# Fitting antibody loops to an acidic helical surface

A protein surface that mixes carboxylates with nonpolar side chains poses a chemical problem: covering the nonpolar parts is favorable, but stripping water from the neighboring charges is costly. The target here, a DUF86 domain-containing protein, presented such a surface to an antibody Fv. All structures and binding effects described below were predicted by computer, and none was measured in a laboratory.

Target sequence: MNDRDLTILKKMIRYADEIEWTIEKMNLDFEMFESDFIAKNAIAMCILQIGELVGKLTEETKKKYNKMPWKDIRSIRNIAAHNYGELDNEVLWETVTDDIPKLKDYCENILSENNN

Starting Fv: VH: EVQLLESGGGLVQPGGSLRLSCAASGFTVSDYRMSWVRQAPGKGLEWVSSIKIHRGATYYADSVKGRFTISRDNSKNTLYLQMNSLRAEDTAVYYCARKKLFFKYSEDDFEVWGQGTTVTVSS VL: QAVLTQPASLSASPGASASLTCTLRSGINVENSNIYWYQQKPGSPPQYLLRYLSDSDKQQGSGVPSRFSGSKDASANAGILLISGLQSEDEADYYCMILASGGEVFGGGTKLTVL

The two are predicted to dock like this:
Amino acid sequence: MNDRDLTILKKMIRYADEIEWTIEKMNLDFEMFESDFIAKNAIAMCILQIGELVGKLTEETKKKYNKMPWKDIRSIRNIAAHNYGELDNEVLWETVTDDIPKLKDYCENILSENNN
Amino acid sequence: EVQLLESGGGLVQPGGSLRLSCAASGFTVSDYRMSWVRQAPGKGLEWVSSIKIHRGATYYADSVKGRFTISRDNSKNTLYLQMNSLRAEDTAVYYCARKKLFFKYSEDDFEVWGQGTTVTVSS
Amino acid sequence: QAVLTQPASLSASPGASASLTCTLRSGINVENSNIYWYQQKPGSPPQYLLRYLSDSDKQQGSGVPSRFSGSKDASANAGILLISGLQSEDEADYYCMILASGGEVFGGGTKLTVL
Repeated sequence: MNDRDLTILKKMIRYADEIEWTIEKMNLDFEMFESDFIAKNAIAMCILQIGELVGKLTEETKKKYNKMPWKDIRSIRNIAAHNYGELDNEVLWETVTDDIPKLKDYCENILSENNN
Repeated sequence: EVQLLESGGGLVQPGGSLRLSCAASGFTVSDYRMSWVRQAPGKGLEWVSSIKIHRGATYYADSVKGRFTISRDNSKNTLYLQMNSLRAEDTAVYYCARKKLFFKYSEDDFEVWGQGTTVTVSS
Repeated sequence: QAVLTQPASLSASPGASASLTCTLRSGINVENSNIYWYQQKPGSPPQYLLRYLSDSDKQQGSGVPSRFSGSKDASANAGILLISGLQSEDEADYYCMILASGGEVFGGGTKLTVL
């Protein structure tokens, strides 16, 4: 795996950590998340960045780690981009509290396999 | 050939216990949100419990909270529902259902249901 | 008021169309809700039909005929399942579902009879 892809994975982990830190700092639950546009915007920016970073990974890396749903992870930016008009807030909340932490675990495992 | 097969239903007295099993094949149970949904005779569908992907966080309907426990055994690729302090109103067919795959919000094959197992709570 | 309200029954003729409604409780905006639809035939588990959020964000279940489609009536705060070209095998119970903060919520179901 080239060094650029390793850097991208580290950045994805950093944005996942920022989401978690925002939830913890603000002591968010779902009800507060629905009503707090500042928290939603901060989290949405992190989600957009994760999706953009997936788009920069090489096809070689995506093929090697094909258990990762790279296409679907890239598409999470669409979820964030529509969060006020067409997006189900429950779906967004599930993404940030369930899927993002698992994404982080996968990225950490990839980095571990590559002796970083 | 994704399949879910429930078992462990039966006749039980009020206050009794049962454990339902849902054996999964064709996919890894820990990669999906999994749910139990029940249907009382002649009634509609009622969500009972769900288990999330990350760390297996669990959620329950108010009607079963404190009495039922959802869990999974990844080595057996099996979902469980432990039902304690059973009541007559728990009489139903219990389905396990596969929910969303990790990050799959708008993709096809969104949910898979088992055939159901019948629980009858009667004296 | 129930979270989701469906008519108990609906009848339609073969070859006609049926429009099944799923009305959300006031305080939940249908425009912001994914509406999931399930079909259940007697003695069988429910089967996933489709999900509808908008015309640009919807999903047909695997193997579900295109004569099944979703939409919304915003003025009625309702999701709609449209079944066109009704066939005898479409006779079934139909449930809508939404994801809510406390978990999944199903409607009471509509029994569709094809006469």

Numbering is sequential along each chain and follows no antibody scheme. Antibody residues are labeled heavy-chain or light-chain. Each variant was compared with the parent, the best design up to that point.

## 1. Heavy-chain R33G

Glycine replaced heavy-chain R33 in CDR-H1. The arginine's contacts were unknown, because the starting Fv could not be placed reliably on the target.

The predicted effect was negative, and arginine stayed. The variant's placement was also uncertain, so no contacts could explain the difference.

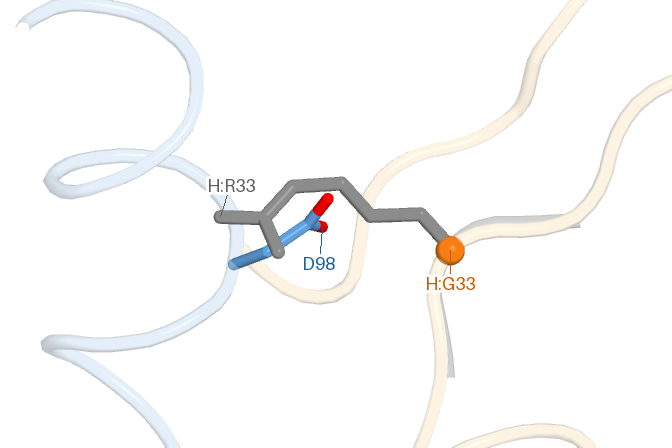
Heavy-chain R33G near target D98, with the old side chain in gray, the new residue in orange and the target in blue. The close-ups each come from a single predicted structure, whose polar contacts are dashed; the text goes by what most predictions agree on, which may be fewer bonds.

## 2. Heavy-chain H54L

In CDR-H2, heavy-chain H54, likewise without assignable contacts, became leucine.

Predicted affinity increased greatly, and this variant became the parent. The Fv now adopted a well-defined pose, in which the leucine nestled against target E20, I23, T97 and P101 while its backbone hydrogen-bonded to that of T97. A branched hydrocarbon probably suited this partly nonpolar patch better than a polar imidazole ring.

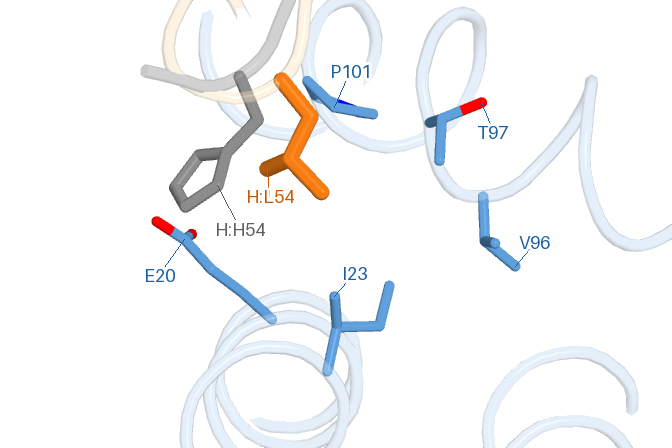
Heavy-chain H54L with target E20, I23, V96, T97 and P101.

## 3. Heavy-chain I53R

Next door, heavy-chain I53 rested against target D98 and P101, and its backbone hydrogen-bonded to D98. It was changed to arginine.

The result was a large predicted loss, with no dependable pose. Even on an acidic surface, a long, charged side chain apparently could not stand in for compact nonpolar packing.

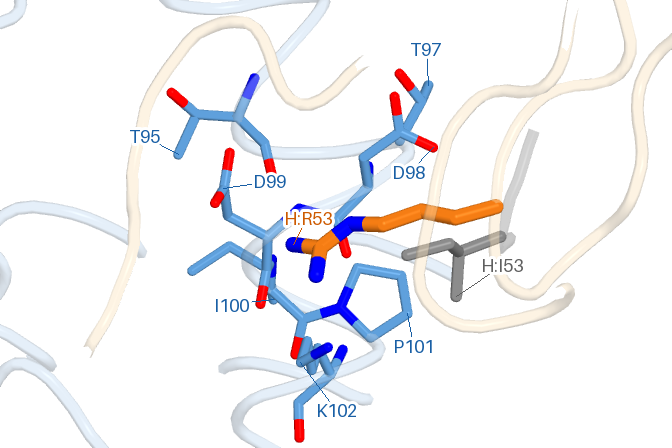
Heavy-chain I53R overlaid on the parent's pose, near target T97, D98, P101 and K102.

## 4. Light-chain N32Y

Light-chain N32 in CDR-L1, which lay against target H82, was replaced by tyrosine.

Predicted affinity was essentially unchanged, and the parent was kept. The tyrosine leaned on target E86 instead, suggesting a trade between peripheral contacts of similar worth.

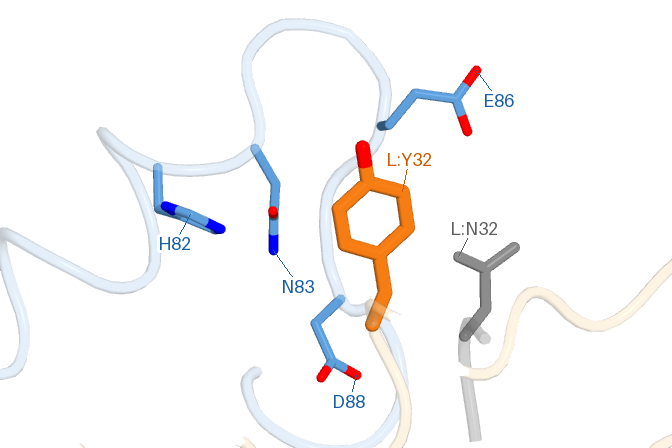
Light-chain N32Y with target H82, N83, E86 and D88.

## 5. Light-chain G102L

Leucine was substituted for light-chain G102, a CDR-L3 residue that only grazed target F30.

Predicted affinity decreased sharply, and the Fv could no longer be positioned with confidence. There may have been no room for a side chain, or the loop may have needed backbone angles that only glycine adopts easily.

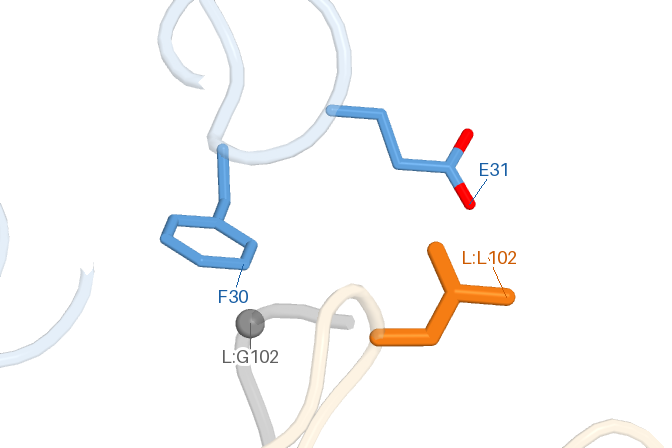
Light-chain G102L overlaid on the parent's pose, beside target F30 and E31.

## 6. Heavy-chain A57L

Heavy-chain A57 in CDR-H2 made no consistent contact with the target. It too was changed to leucine.

This brought a predicted gain, and the substitution joined heavy-chain H54L in the parent. The leucine brushed target I23 and T97, perhaps extending the nonpolar cover provided by heavy-chain L54, although such light contact explained the gain only in part.

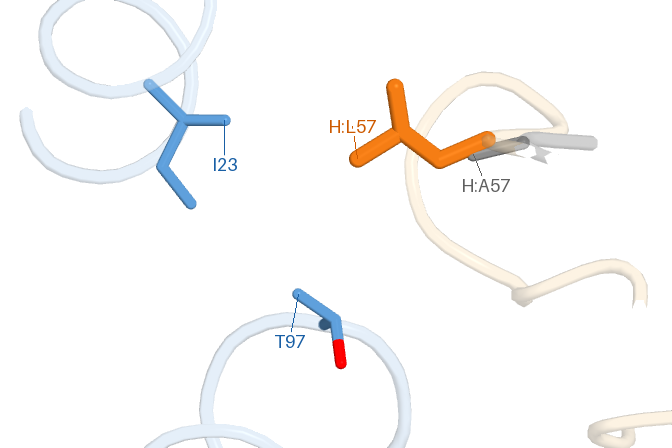
Heavy-chain A57L with target I23 and T97.

## 7. Heavy-chain R55N

Heavy-chain R55 in CDR-H2 lay along target E20 and formed salt bridges with E20 and E24. Asparagine took its place.

Predicted affinity decreased. The asparagine hydrogen-bonded to target E24, and heavy-chain F102 picked up contact with target E94, but the salt bridges were gone. A short, neutral amide was probably a poorer partner for the paired carboxylates.

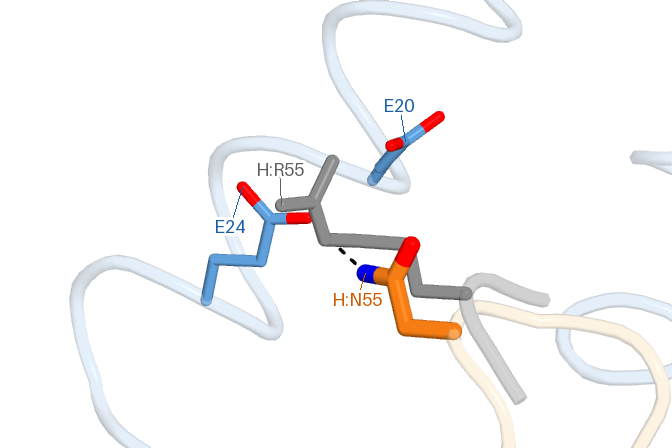
Heavy-chain R55N with target E20 and E24.

## 8. Heavy-chain I53V

In the current parent, heavy-chain I53 sat against target D98 and P101, with hydrogen bonds from its backbone to D98 and to the backbone of T97. Valine shortened it by one carbon.

A predicted loss followed. Valine kept the contacts with target D98 and P101 but lacked the bond to T97. Heavy-chain K52 also stopped packing against target D98, while heavy-chain F102 gained contact with target E94. The smaller side chain may have let CDR-H2 settle less snugly.

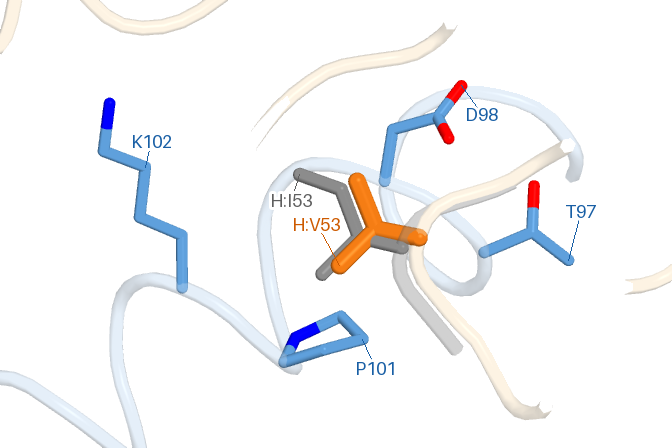
Heavy-chain I53V with target T97, D98, P101 and K102.

## 9. Heavy-chain D31P

Heavy-chain D31 in CDR-H1 hydrogen-bonded through its backbone to target K102, while its carboxylate sat near the similarly charged target D105. It was replaced by proline.

The predicted effect was strongly negative, and the pose became uncertain. Any relief of charge repulsion was presumably outweighed by proline's ring, which restricts the backbone and removes its amide hydrogen.

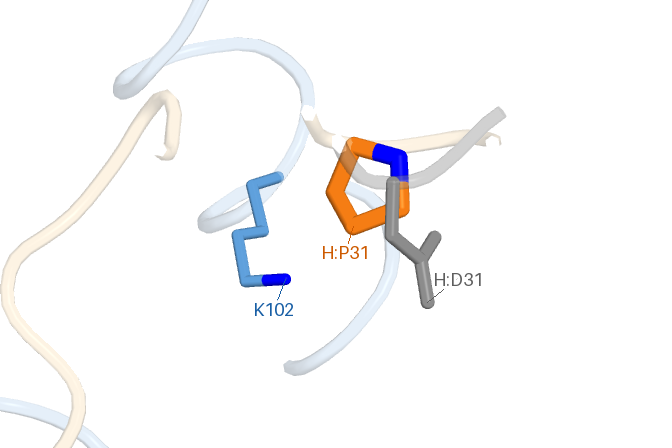
Heavy-chain D31P overlaid on the parent's pose, beside target K102.

## 10. Heavy-chain I53A

Alanine replaced heavy-chain I53, the residue lodged against target D98 and P101.

Predicted affinity fell steeply, and no reliable pose remained. Together with the milder loss for valine, this suggested that the cost grew as more of the side chain was removed.

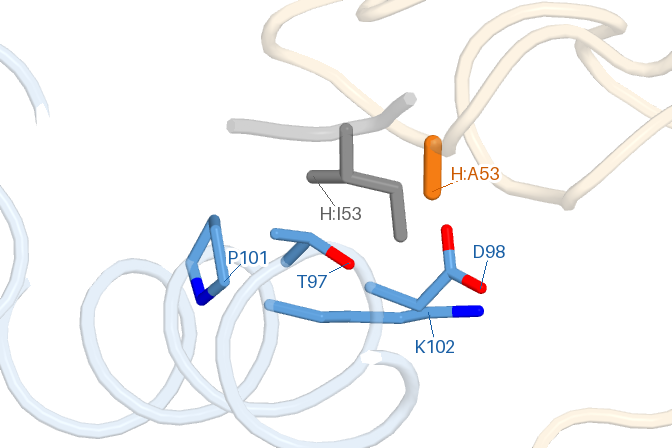
Heavy-chain I53A with target T97, D98, P101 and K102.

## 11. Heavy-chain I53Y

The same heavy-chain isoleucine, with its packing against target D98 and P101, was exchanged for tyrosine.

This gave a large predicted loss and left the complex poorly defined. Since both smaller and larger replacements had fared worse, the position seemed to depend on isoleucine's particular size and shape.

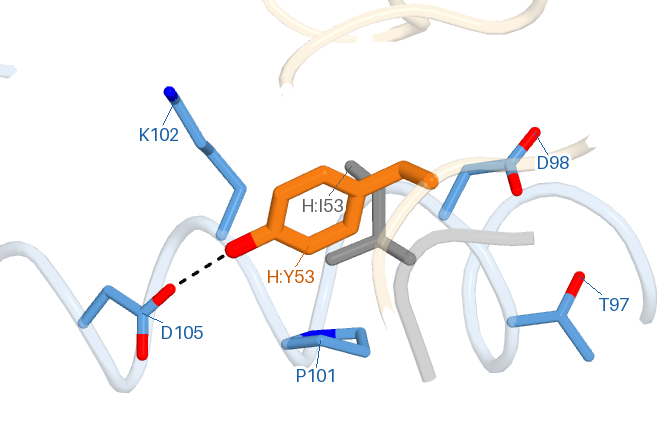
Heavy-chain I53Y with target T97, D98, P101, K102 and D105.

## 12. Heavy-chain L101G

Heavy-chain L101 in CDR-H3, which pressed against target D98 and K102, became glycine.

Predicted affinity decreased greatly, and the Fv had no clear placement. Charged residues also have methylene groups to pack against, and glycine probably gave up that packing while making the loop more flexible.

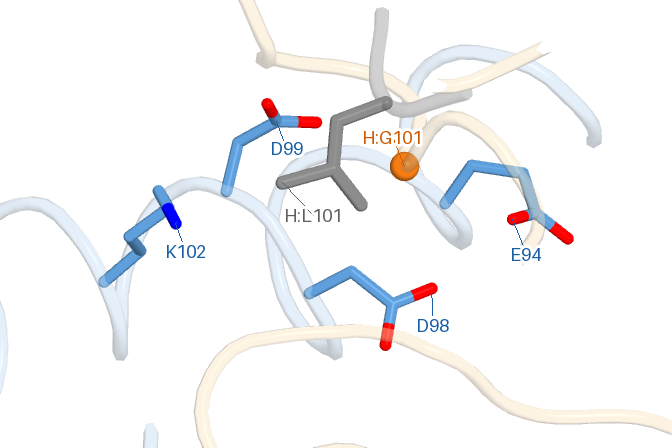
Heavy-chain L101G overlaid on the parent's pose, near target E94, D98, D99 and K102.

## 13. Heavy-chain S106W

Further along CDR-H3, heavy-chain S106 made only glancing contact with target K67. Tryptophan was put in its place.

The predicted loss was large. The Fv shifted on the target, the tryptophan just reached target I79, and heavy-chain Y105 lost its packing against target K102. The bulky indole likely did not fit the original arrangement.

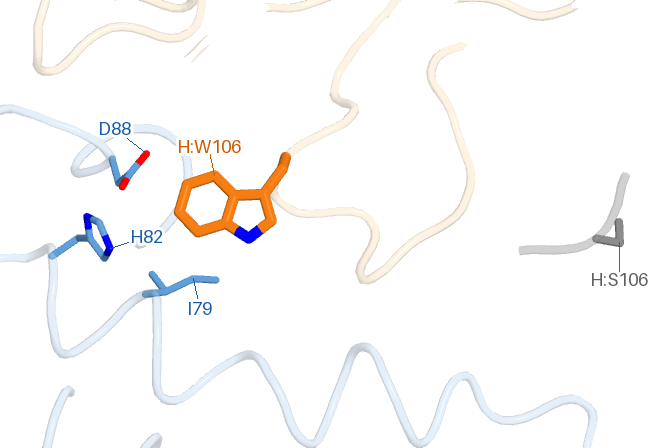
Heavy-chain S106W, with the parent overlaid on the variant's pose, near target I79, H82 and D88.

## 14. Heavy-chain F103N

Heavy-chain F103 in CDR-H3 was surrounded by target P69, D72, I73, I76, T95 and D99, and its backbone hydrogen-bonded to D99. It was changed to asparagine.

The substitution had a strongly negative predicted effect. Asparagine made no lasting target contact, and although heavy-chain F102 gained packing against target D99, heavy-chain K52 lost its packing against target D98. A small polar amide apparently could not fill the space occupied by the aromatic ring.

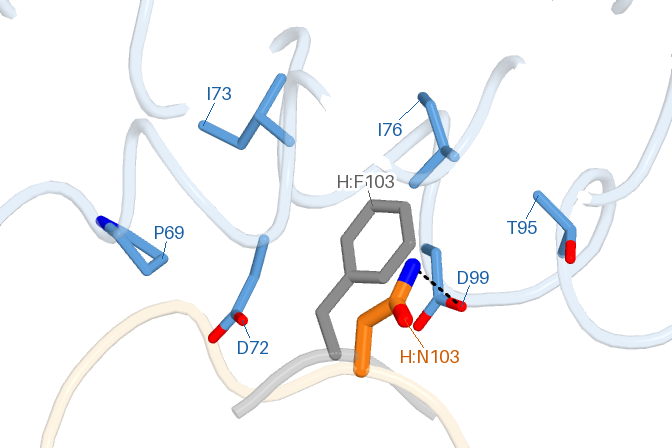
Heavy-chain F103N with target P69, D72, I73, I76, T95 and D99.

## 15. Heavy-chain R33Y

In this parent, heavy-chain R33 formed a salt bridge with target E94 and lay against D98. Tyrosine replaced it.

A large predicted loss resulted, with no trustworthy pose. Glycine had also fared worse here, and neither replacement carried a positive charge, so pairing with the target's carboxylates probably mattered.

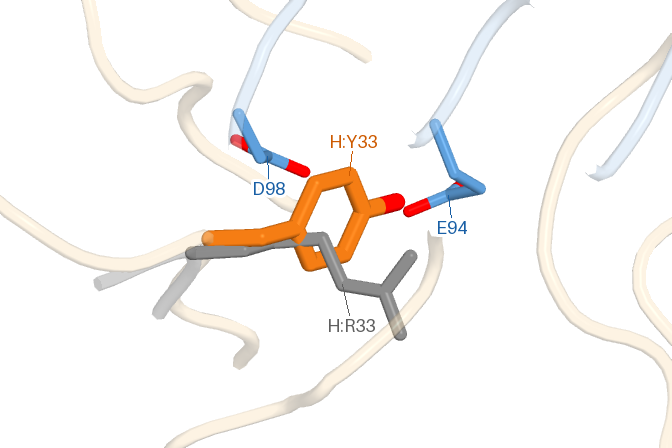
Heavy-chain R33Y overlaid on the parent's pose, beside target E94 and D98.

## 16. Light-chain S33K

Light-chain S33 in CDR-L1, which had no persistent contact with the target, became lysine.

The predicted effect was positive, and the substitution was kept. The lysine formed a salt bridge with target E90, likely because it had the reach and charge that serine lacked. Elsewhere, heavy-chain S106 gained a hydrogen bond to the backbone of target N66, and heavy-chain E107 settled against target K67, which may also have contributed.

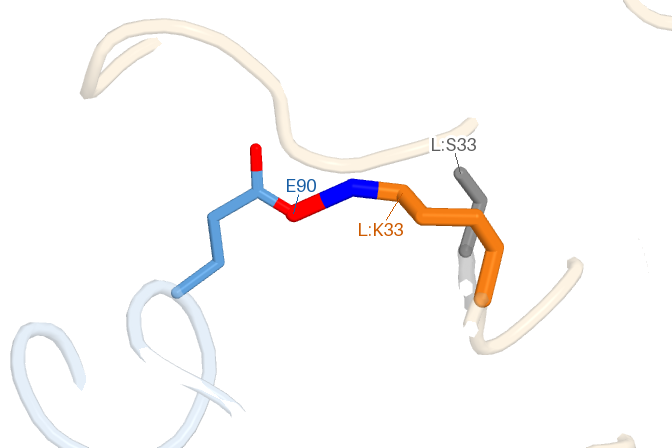
Light-chain S33K with target E90.

## The resulting design

The best design combined heavy-chain H54L and A57L with light-chain S33K. It showed a large predicted gain over the start and a confidently modelled interface.

Final Fv: VH: EVQLLESGGGLVQPGGSLRLSCAASGFTVSDYRMSWVRQAPGKGLEWVSSIKILRGLTYYADSVKGRFTISRDNSKNTLYLQMNSLRAEDTAVYYCARKKLFFKYSEDDFEVWGQGTTVTVSS VL: QAVLTQPASLSASPGASASLTCTLRSGINVENKNIYWYQQKPGSPPQYLLRYLSDSDKQQGSGVPSRFSGSKDASANAGILLISGLQSEDEADYYCMILASGGEVFGGGTKLTVL

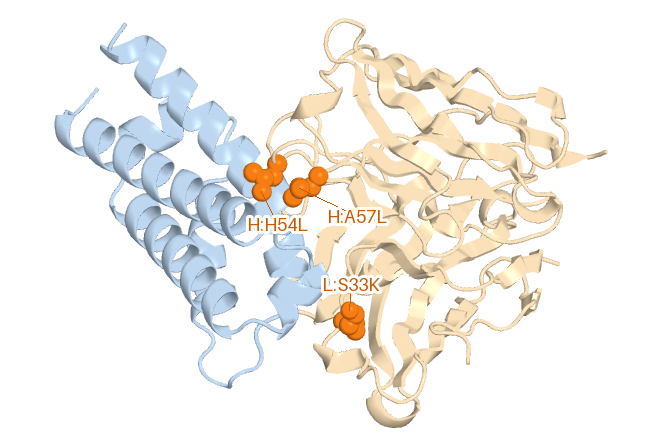
The final complex, with the target in pale blue, the Fv in pale orange and the side chains that differ from the start as orange spheres.

## What this target wants from a binder

The predictions favored nonpolar anchors on CDR-H2 and CDR-H3. These were heavy-chain L54 against target I23, T97 and P101, heavy-chain I53 against target D98 and P101, heavy-chain L101 against target D98 and K102, and the aromatic heavy-chain F103 among target P69, I73 and I76. At the edge, leucine was preferred to alanine at heavy-chain position 57.

Around those anchors, they favored long, positive side chains facing carboxylates: heavy-chain R33 at target E94 and D98, heavy-chain R55 at target E20 and E24, and light-chain K33 at target E90. Heavy-chain K52 also bridged to target E94 and D98, although no variant tested it.

The predictions argued against shrinking the anchors, neutralizing the salt bridges, or putting arginine or tyrosine at heavy-chain position 53. They also disfavored proline at heavy-chain position 31 and bulky replacements for heavy-chain S106 or light-chain G102, where sparse contact with the target did not appear to mean spare room.